Q: The target is an addiction module toxin of the HicA family, with this sequence: MPKLPNVKGKTLLKILEKEGYLLDHIQGSHHILRRQDGKKTTIPIHGSKDMPKGTLLGILTDLDISKDEFFLLLKKKK

The starting binder is a nanobody: EVQLVESGGGLVQPGGSLRLSCAASGFDFSEYAMSWVRQAPGKGLEWVATIGGLLSTTDYVDSVKGRFTISRDNAKKSLYLQMNSLRAEDTAVYYCAKGAITEGRLEYRGQGTLVTVSS

The two are predicted to dock like this:
Amino acid sequence: MPKLPNVKGKTLLKILEKEGYLLDHIQGSHHILRRQDGKKTTIPIHGSKDMPKGTLLGILTDLDISKDEFFLLLKKKK
Amino acid sequence: EVQLVESGGGLVQPGGSLRLSCAASGFDFSEYAMSWVRQAPGKGLEWVATIGGLLSTTDYVDSVKGRFTISRDNAKKSLYLQMNSLRAEDTAVYYCAKGAITEGRLEYRGQGTLVTVSS
Repeated sequence: MPKLPNVKGKTLLKILEKEGYLLDHIQGSHHILRRQDGKKTTIPIHGSKDMPKGTLLGILTDLDISKDEFFLLLKKKK
Repeated sequence: EVQLVESGGGLVQPGGSLRLSCAASGFDFSEYAMSWVRQAPGKGLEWVATIGGLLSTTDYVDSVKGRFTISRDNAKKSLYLQMNSLRAEDTAVYYCAKGAITEGRLEYRGQGTLVTVSS
């Protein structure tokens, strides 16, 4: 099983927007995304830095996205 | 250029069923979430359902949960809405839209298909 890859917050934001997540608001470096049903998560954007893996896992858990599903999203971006 | 064409509307009795279709072209269909919205006579637009792109995660407005099912066929570049247990309040023009719906904004939508649930 591959481990979670290095991902920048900006890249994750772009991927999620295509999947139908909406930018709710921005608070400092934190971009708050929501689903149409109101479920929210917070994505920290720190320039070109990769996200800590724990933070990434927490976001995926908040959104009910499995590791396998996340890898599918990453493969689409080429 | 993005093109969306809805079809499948009609007159149906309460409790009945109807299946709407939307043919999409002009963009990489599988990459983007898709939505259904509706507009009842004399009212504003109401979001109905959204389906995610690659993951096909579904969300519905509370009033249609358990009755409507959104689905997609990426090979046919088509979006569907199966509507069961229809009620008079479901009467509206239904629109297919690219992406998730921001309040009051439909940048890319079709011409709509009319669903009338007779009372």

Where do they meet?

A: All structures and outcomes here are computed predictions, not measurements. Numbering runs sequentially along each chain, without an antibody scheme. The binder's CDR1 lies against target Lys18 and Glu19. CDR2 reaches Glu19, a hydrophobic patch around Ile65 and Leu73, and the charged pair Arg35 and Asp37. CDR3 meets Gly20, Leu22 and Gln36.

Q: The starting design is our reference. In CDR1, binder Glu31 forms a salt bridge with target Lys18 and rests against Lys76. What would you expect from E31D?

A: Expect roughly unchanged binding, so the reference stays. The shorter Asp31 hardly reaches either lysine, which suggests those contacts contribute little.

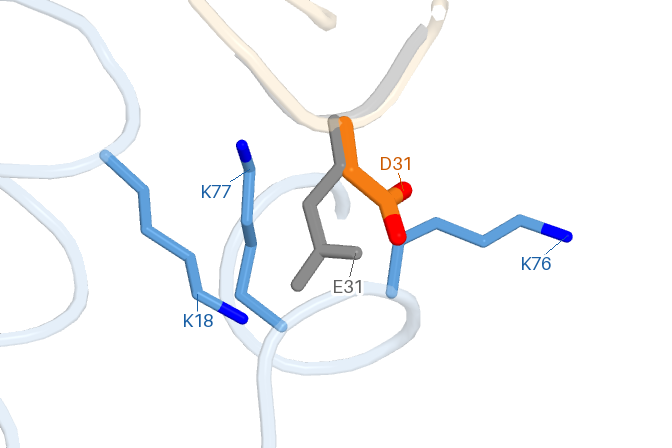
E31D is shown with the old side chain in gray, the new one in orange, and target Lys18, Lys76 and Lys77 in blue. Here and below, any dashes link polar atoms that lie close in one sampled model; the text goes by what most predictions agree on, which may be fewer bonds.

Q: Binder Leu55, in CDR2, sits against target Glu19, Ile65, Glu69 and Leu73. True or false: L55I would boost affinity.

A: False; predicted affinity stays level, and leucine remains. Ile55 keeps those neighbors and its backbone hydrogen-bonds to Glu19, while binder Thr102 meets target Leu22. The patch seems to accept either hydrophobic shape.

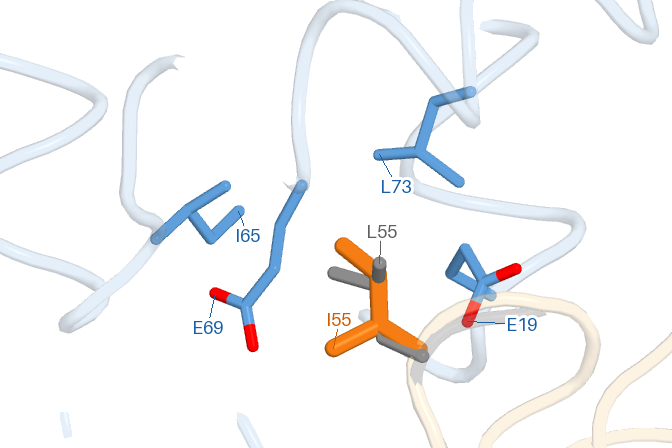
L55I is shown among target Glu19, Ile65, Glu69 and Leu73.

Q: Binder Asp59, also in CDR2, makes a salt bridge with target Arg35 but touches the like-charged Asp37. With D59K, is binding tightened or loosened?

A: Seemingly neither, in the prediction, so it is not kept. Lys59 loses those contacts and sits near positive Arg35, probably trading one repulsion for another. Binder Leu55 also exchanges contact with target Ile65 for Leu72.

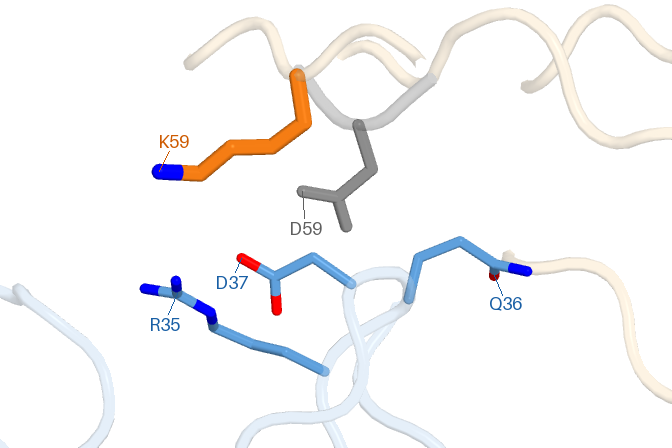
D59K is shown beside target Arg35, Gln36 and Asp37.

Q: Binder Gly52, in CDR2, only grazes target Glu19. Is G52E worth it?

A: Probably not; binding is predicted to fall. The variant has no reliable placement, so its contacts are unknown. A glutamate may crowd this spot and repel Glu19.

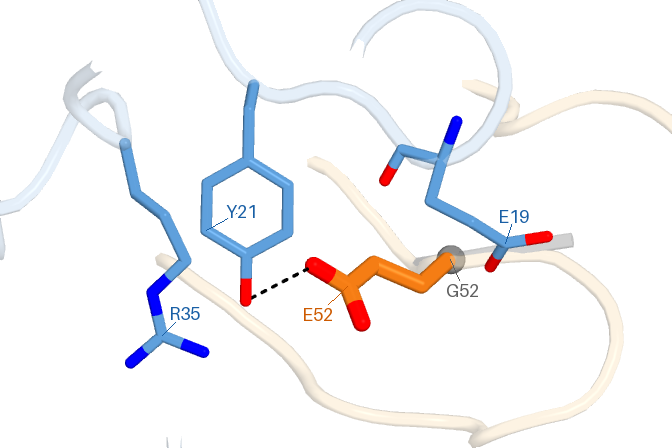
G52E is shown with target Glu19, Tyr21 and Arg35.

Q: In CDR3, binder Ala100 lies against target Gly20 and Leu22. Is the A100K variant a poorer binder than the reference?

A: Yes, it is predicted to be poorer. How it would dock is uncertain, but a long, charged side chain plausibly fits badly where a methyl group sat.

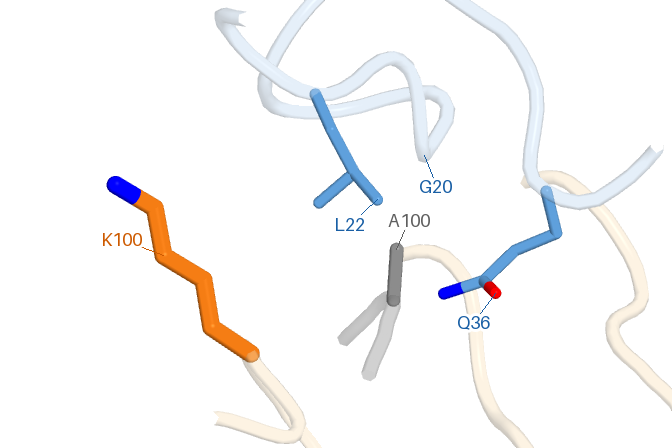
A100K, laid onto the earlier design's pose, is shown with target Gly20, Leu22 and Gln36.

Q: Back to binder Leu55, between target Ile65 and Leu73 and the acidic Glu19 and Glu69. What would you expect from L55K?

A: Expect weaker binding, likely. No dependable arrangement emerges. The nearby glutamates might attract lysine, but that presumably does not repay putting a charge against the hydrophobic patch.

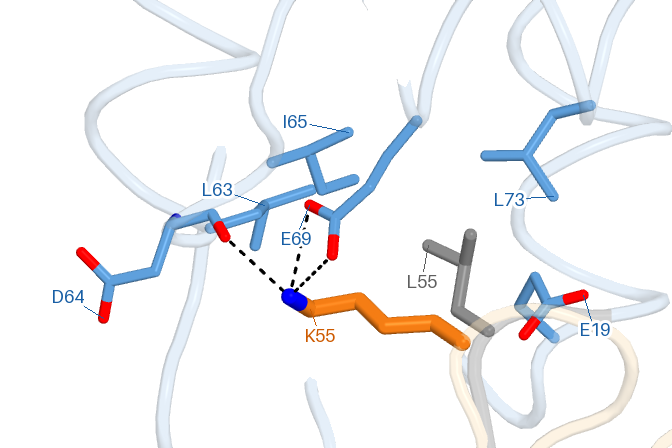
L55K is shown among target Glu19, Ile65, Glu69, Leu73 and their neighbors.

Q: Binder Ile101, in CDR3, hydrogen-bonds through its backbone to target Gln36. True or false: I101L would boost affinity.

A: False; computed affinity stays level. Leu101 only brushes target Leu22 and Gln36, so the lost hydrogen bond appears dispensable. The reference is still the starting design.

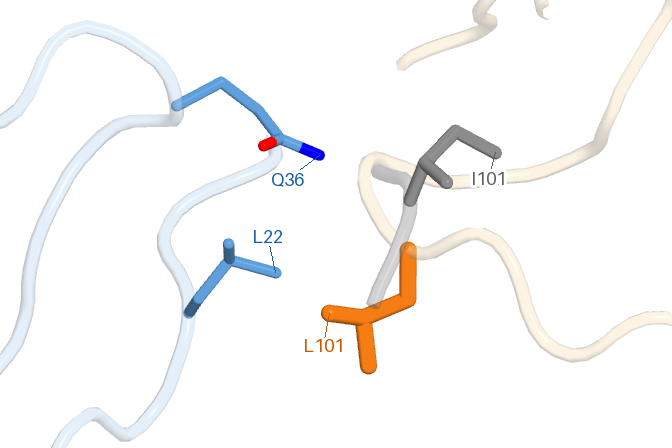
I101L is shown near target Leu22 and Gln36.

Q: The backbone of binder Gly53, in CDR2, hydrogen-bonds to target Glu19. With G53H, is binding tightened or loosened?

A: Loosened, by the look of the prediction. The complex is too uncertain to read contacts from. The loop may approach the target too closely here to leave room for a ring.

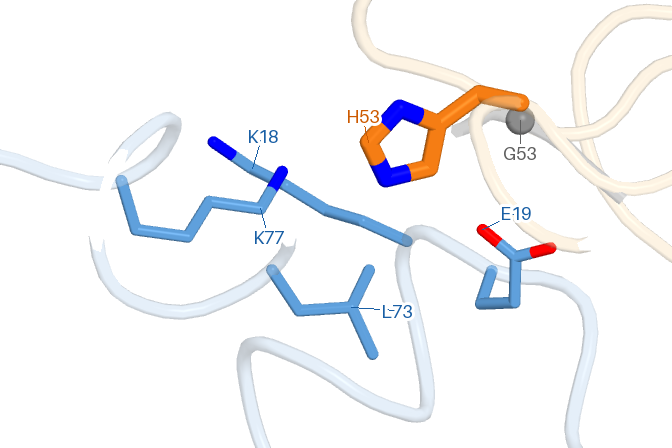
G53H is shown with target Lys18, Glu19, Leu73 and Lys77.

Q: Next door, binder Leu54 also bonds to target Glu19 through its backbone, and it leans on Leu73 and Lys76. Is L54D worth it?

A: Probably not; a drop in binding is predicted, with no trustworthy binding geometry. Aspartate likely gives up the nonpolar contact with Leu73, and the neighboring target lysines do not seem to compensate.

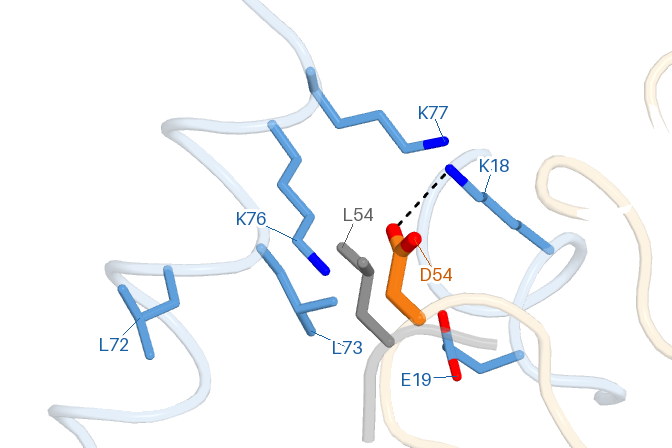
L54D is shown with target Glu19, Leu72, Leu73, Lys76 and their neighbors.

Q: Return to binder Asp59, paired with target Arg35 and close to Asp37. Is the D59Y variant a poorer binder than the reference?

A: No, it is predicted to be a far better binder, and it becomes the reference. Tyr59 lies against Arg35 and Asp37 and hydrogen-bonds to the backbone of target Gly20. Binder Trp47, in the framework, also gains contact with Asp37. A neutral ring can plausibly cover both charges without repelling either, while holding its hydroxyl within reach of the backbone.

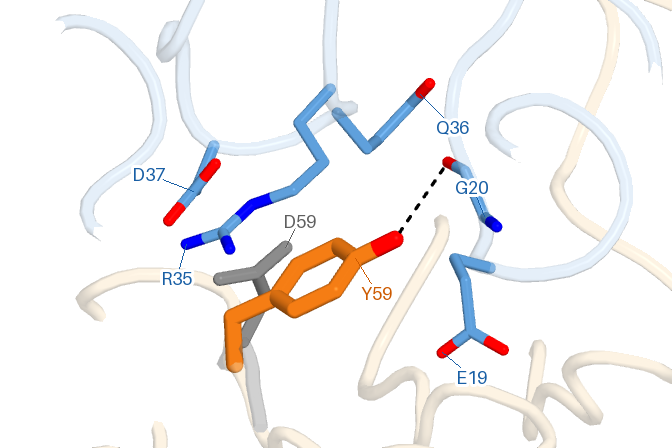
D59Y is shown with target Glu19, Gly20, Arg35, Gln36 and Asp37.

Q: With Tyr59 in place, consider binder Gly53 and its backbone bond to target Glu19 again. What would you expect from G53N?

A: Expect much weaker binding. Asn53 keeps that bond, but binder Leu55 loses both its hydrogen bond and its packing with Glu19, and binder Tyr32 loses target Lys18. Taken with the histidine round, this suggests that a side chain here disturbs the surrounding fit, through bulk or lost backbone flexibility.

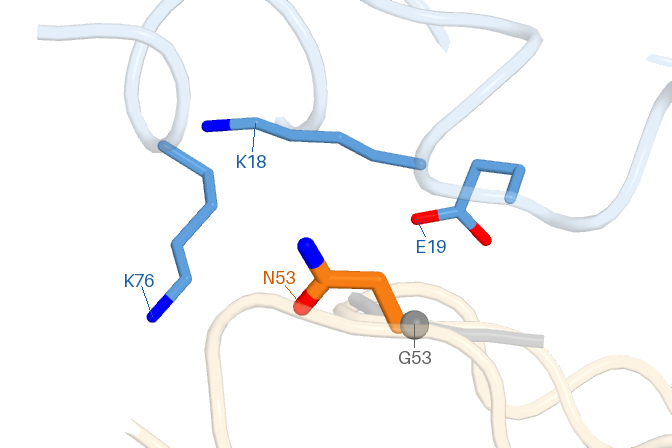
G53N is shown beside target Lys18, Glu19 and Lys76.

Q: Binder Leu54 still touches target Leu73 and Lys76, with its backbone bonded to Glu19. True or false: L54R would boost affinity.

A: True, predicted affinity goes up, and D59Y+L54R becomes the reference. Arg54 retains the Glu19 bond and the Leu73 contact, and adds hydrogen bonds to the backbones of target Leu72, Leu73 and Lys75. A helix ends there, so arginine probably caps its exposed carbonyls. Binder Asp28 and Glu31 also form salt bridges with target Lys77, as Glu31 gives up its bridge to Lys18.

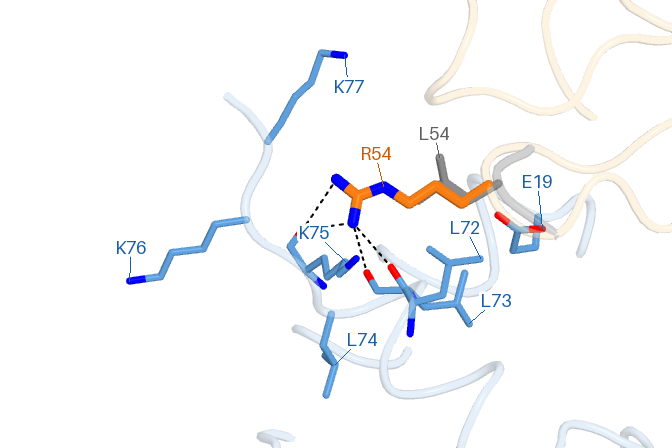
L54R is shown with target Glu19 and the stretch from Leu72 to Lys77.

Q: Binder Arg54 now bonds to the target backbone at that helix end. With R54M, is binding tightened or loosened?

A: Greatly loosened, according to the prediction. Met54 makes the contacts leucine made, but its side chain cannot donate hydrogen bonds, which likely explains the loss. Binder Asp28 also loses its bridge to target Lys77, while binder Glu31 regains target Lys18.

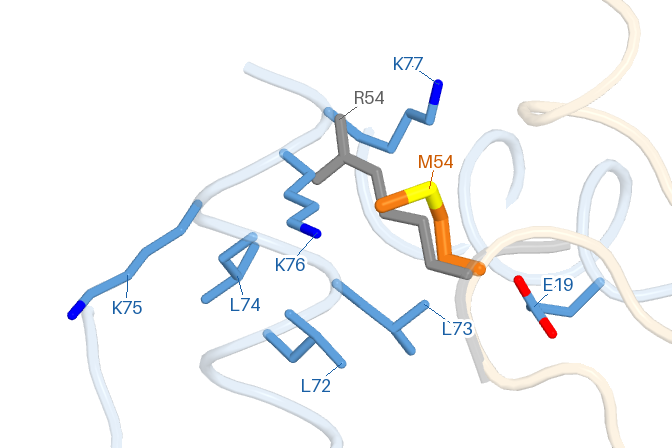
R54M is shown with target Glu19 and Leu72 through Lys77.

Q: Binder Leu55 contacts target Glu19, Ile65, Glu69 and Leu73, and its backbone bonds to Glu19. Is L55E worth it?

A: Probably not; binding is predicted to fall sharply. The variant cannot be placed with confidence, but an acid would presumably suit neither the hydrophobic patch nor the glutamates beside it.

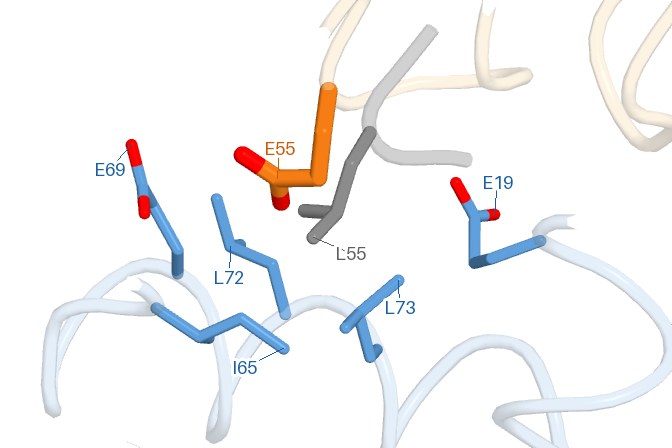
L55E is shown among target Glu19, Ile65, Glu69, Leu72 and Leu73.

Q: Binder Tyr59 covers target Arg35 and Asp37 and bonds to the Gly20 backbone. Is the Y59Q variant a poorer binder than the reference?

A: Yes, far poorer as modelled. Gln59 still touches Arg35 and Asp37, but bonds to the backbones of target Gln36 and Asp37 instead of Gly20. Binder Ala100 gains contact with Gln36, and binder Ile101 a backbone bond to it. Apparently these cannot replace the ring and its reach to Gly20; being neutral seems not to be enough.

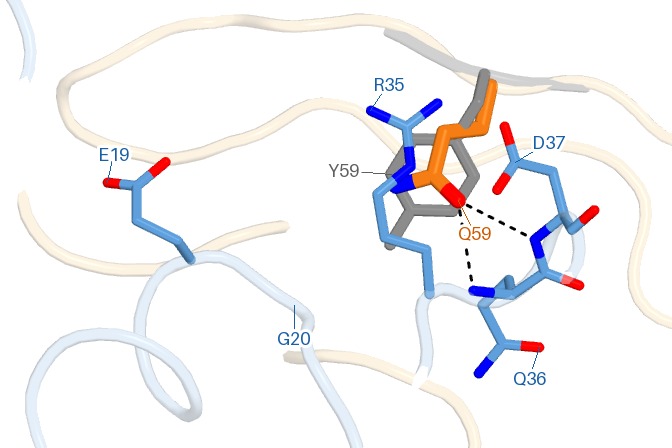
Y59Q is shown with target Glu19, Gly20, Arg35, Gln36 and Asp37.

Q: Take binder Arg54 again, resting on target Leu73 and bonded to the backbone around it. What would you expect from R54W?

A: Expect much weaker binding, so arginine stays. Trp54 keeps the backbone bond to target Glu19 and touches Lys76. The bonds to the helix end disappear, as do the salt bridges from binder Asp28 and Glu31 to target Lys77. Bulk appears to be no substitute for arginine's charge and hydrogen bonding.

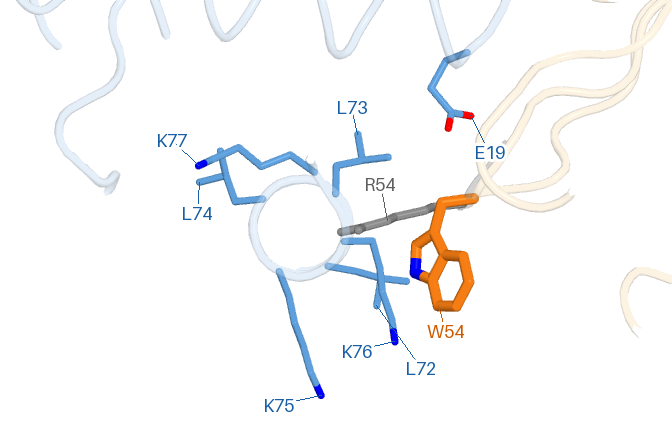
R54W is shown with target Glu19 and Leu72 through Lys77.

Q: Which design comes out best overall?

A: L54R+D59Y, which has a confidently modelled interface and is predicted to bind far better than the start. Its sequence is: EVQLVESGGGLVQPGGSLRLSCAASGFDFSEYAMSWVRQAPGKGLEWVATIGGRLSTTYYVDSVKGRFTISRDNAKKSLYLQMNSLRAEDTAVYYCAKGAITEGRLEYRGQGTLVTVSS

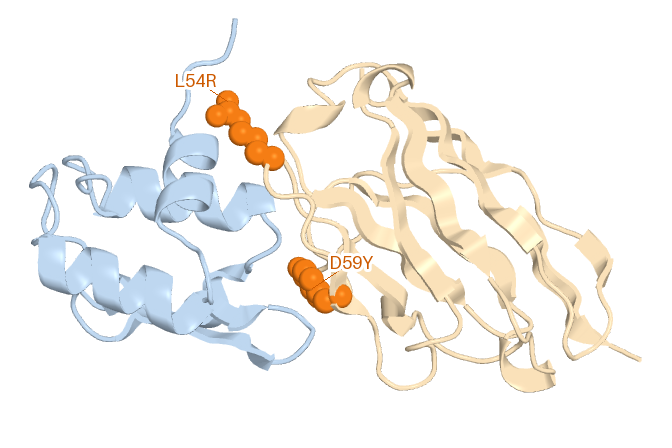
The whole final complex is shown with the target in pale blue, the binder in pale orange, and the L54R+D59Y side chains as orange spheres.

Q: What does this target want from a binder?

A: The predictions favor an interface carried by CDR2. At binder position 59 they favor tyrosine, lying across target Arg35 and Asp37 and bonding to Gly20. At 54 they favor arginine, bonding to the helix end around target Leu73. Both side chains reach the target's backbone. Position 55 does best with a hydrophobic residue, leucine or isoleucine.

They also favor keeping binder Gly52, Gly53 and Ala100 small. That probably preserves the close approach in which the backbones of binder Ala33 and residues 53 to 55 hold target Lys18 and Glu19. Conservative mutations at binder positions 31 and 101 look neutral, at least in the starting design.

What they disfavor is a charge of either sign at 55, the larger side chains tried at 52, 53 and 100, an acid at 54, and trading Arg54 for hydrophobic bulk or Tyr59 for glutamine.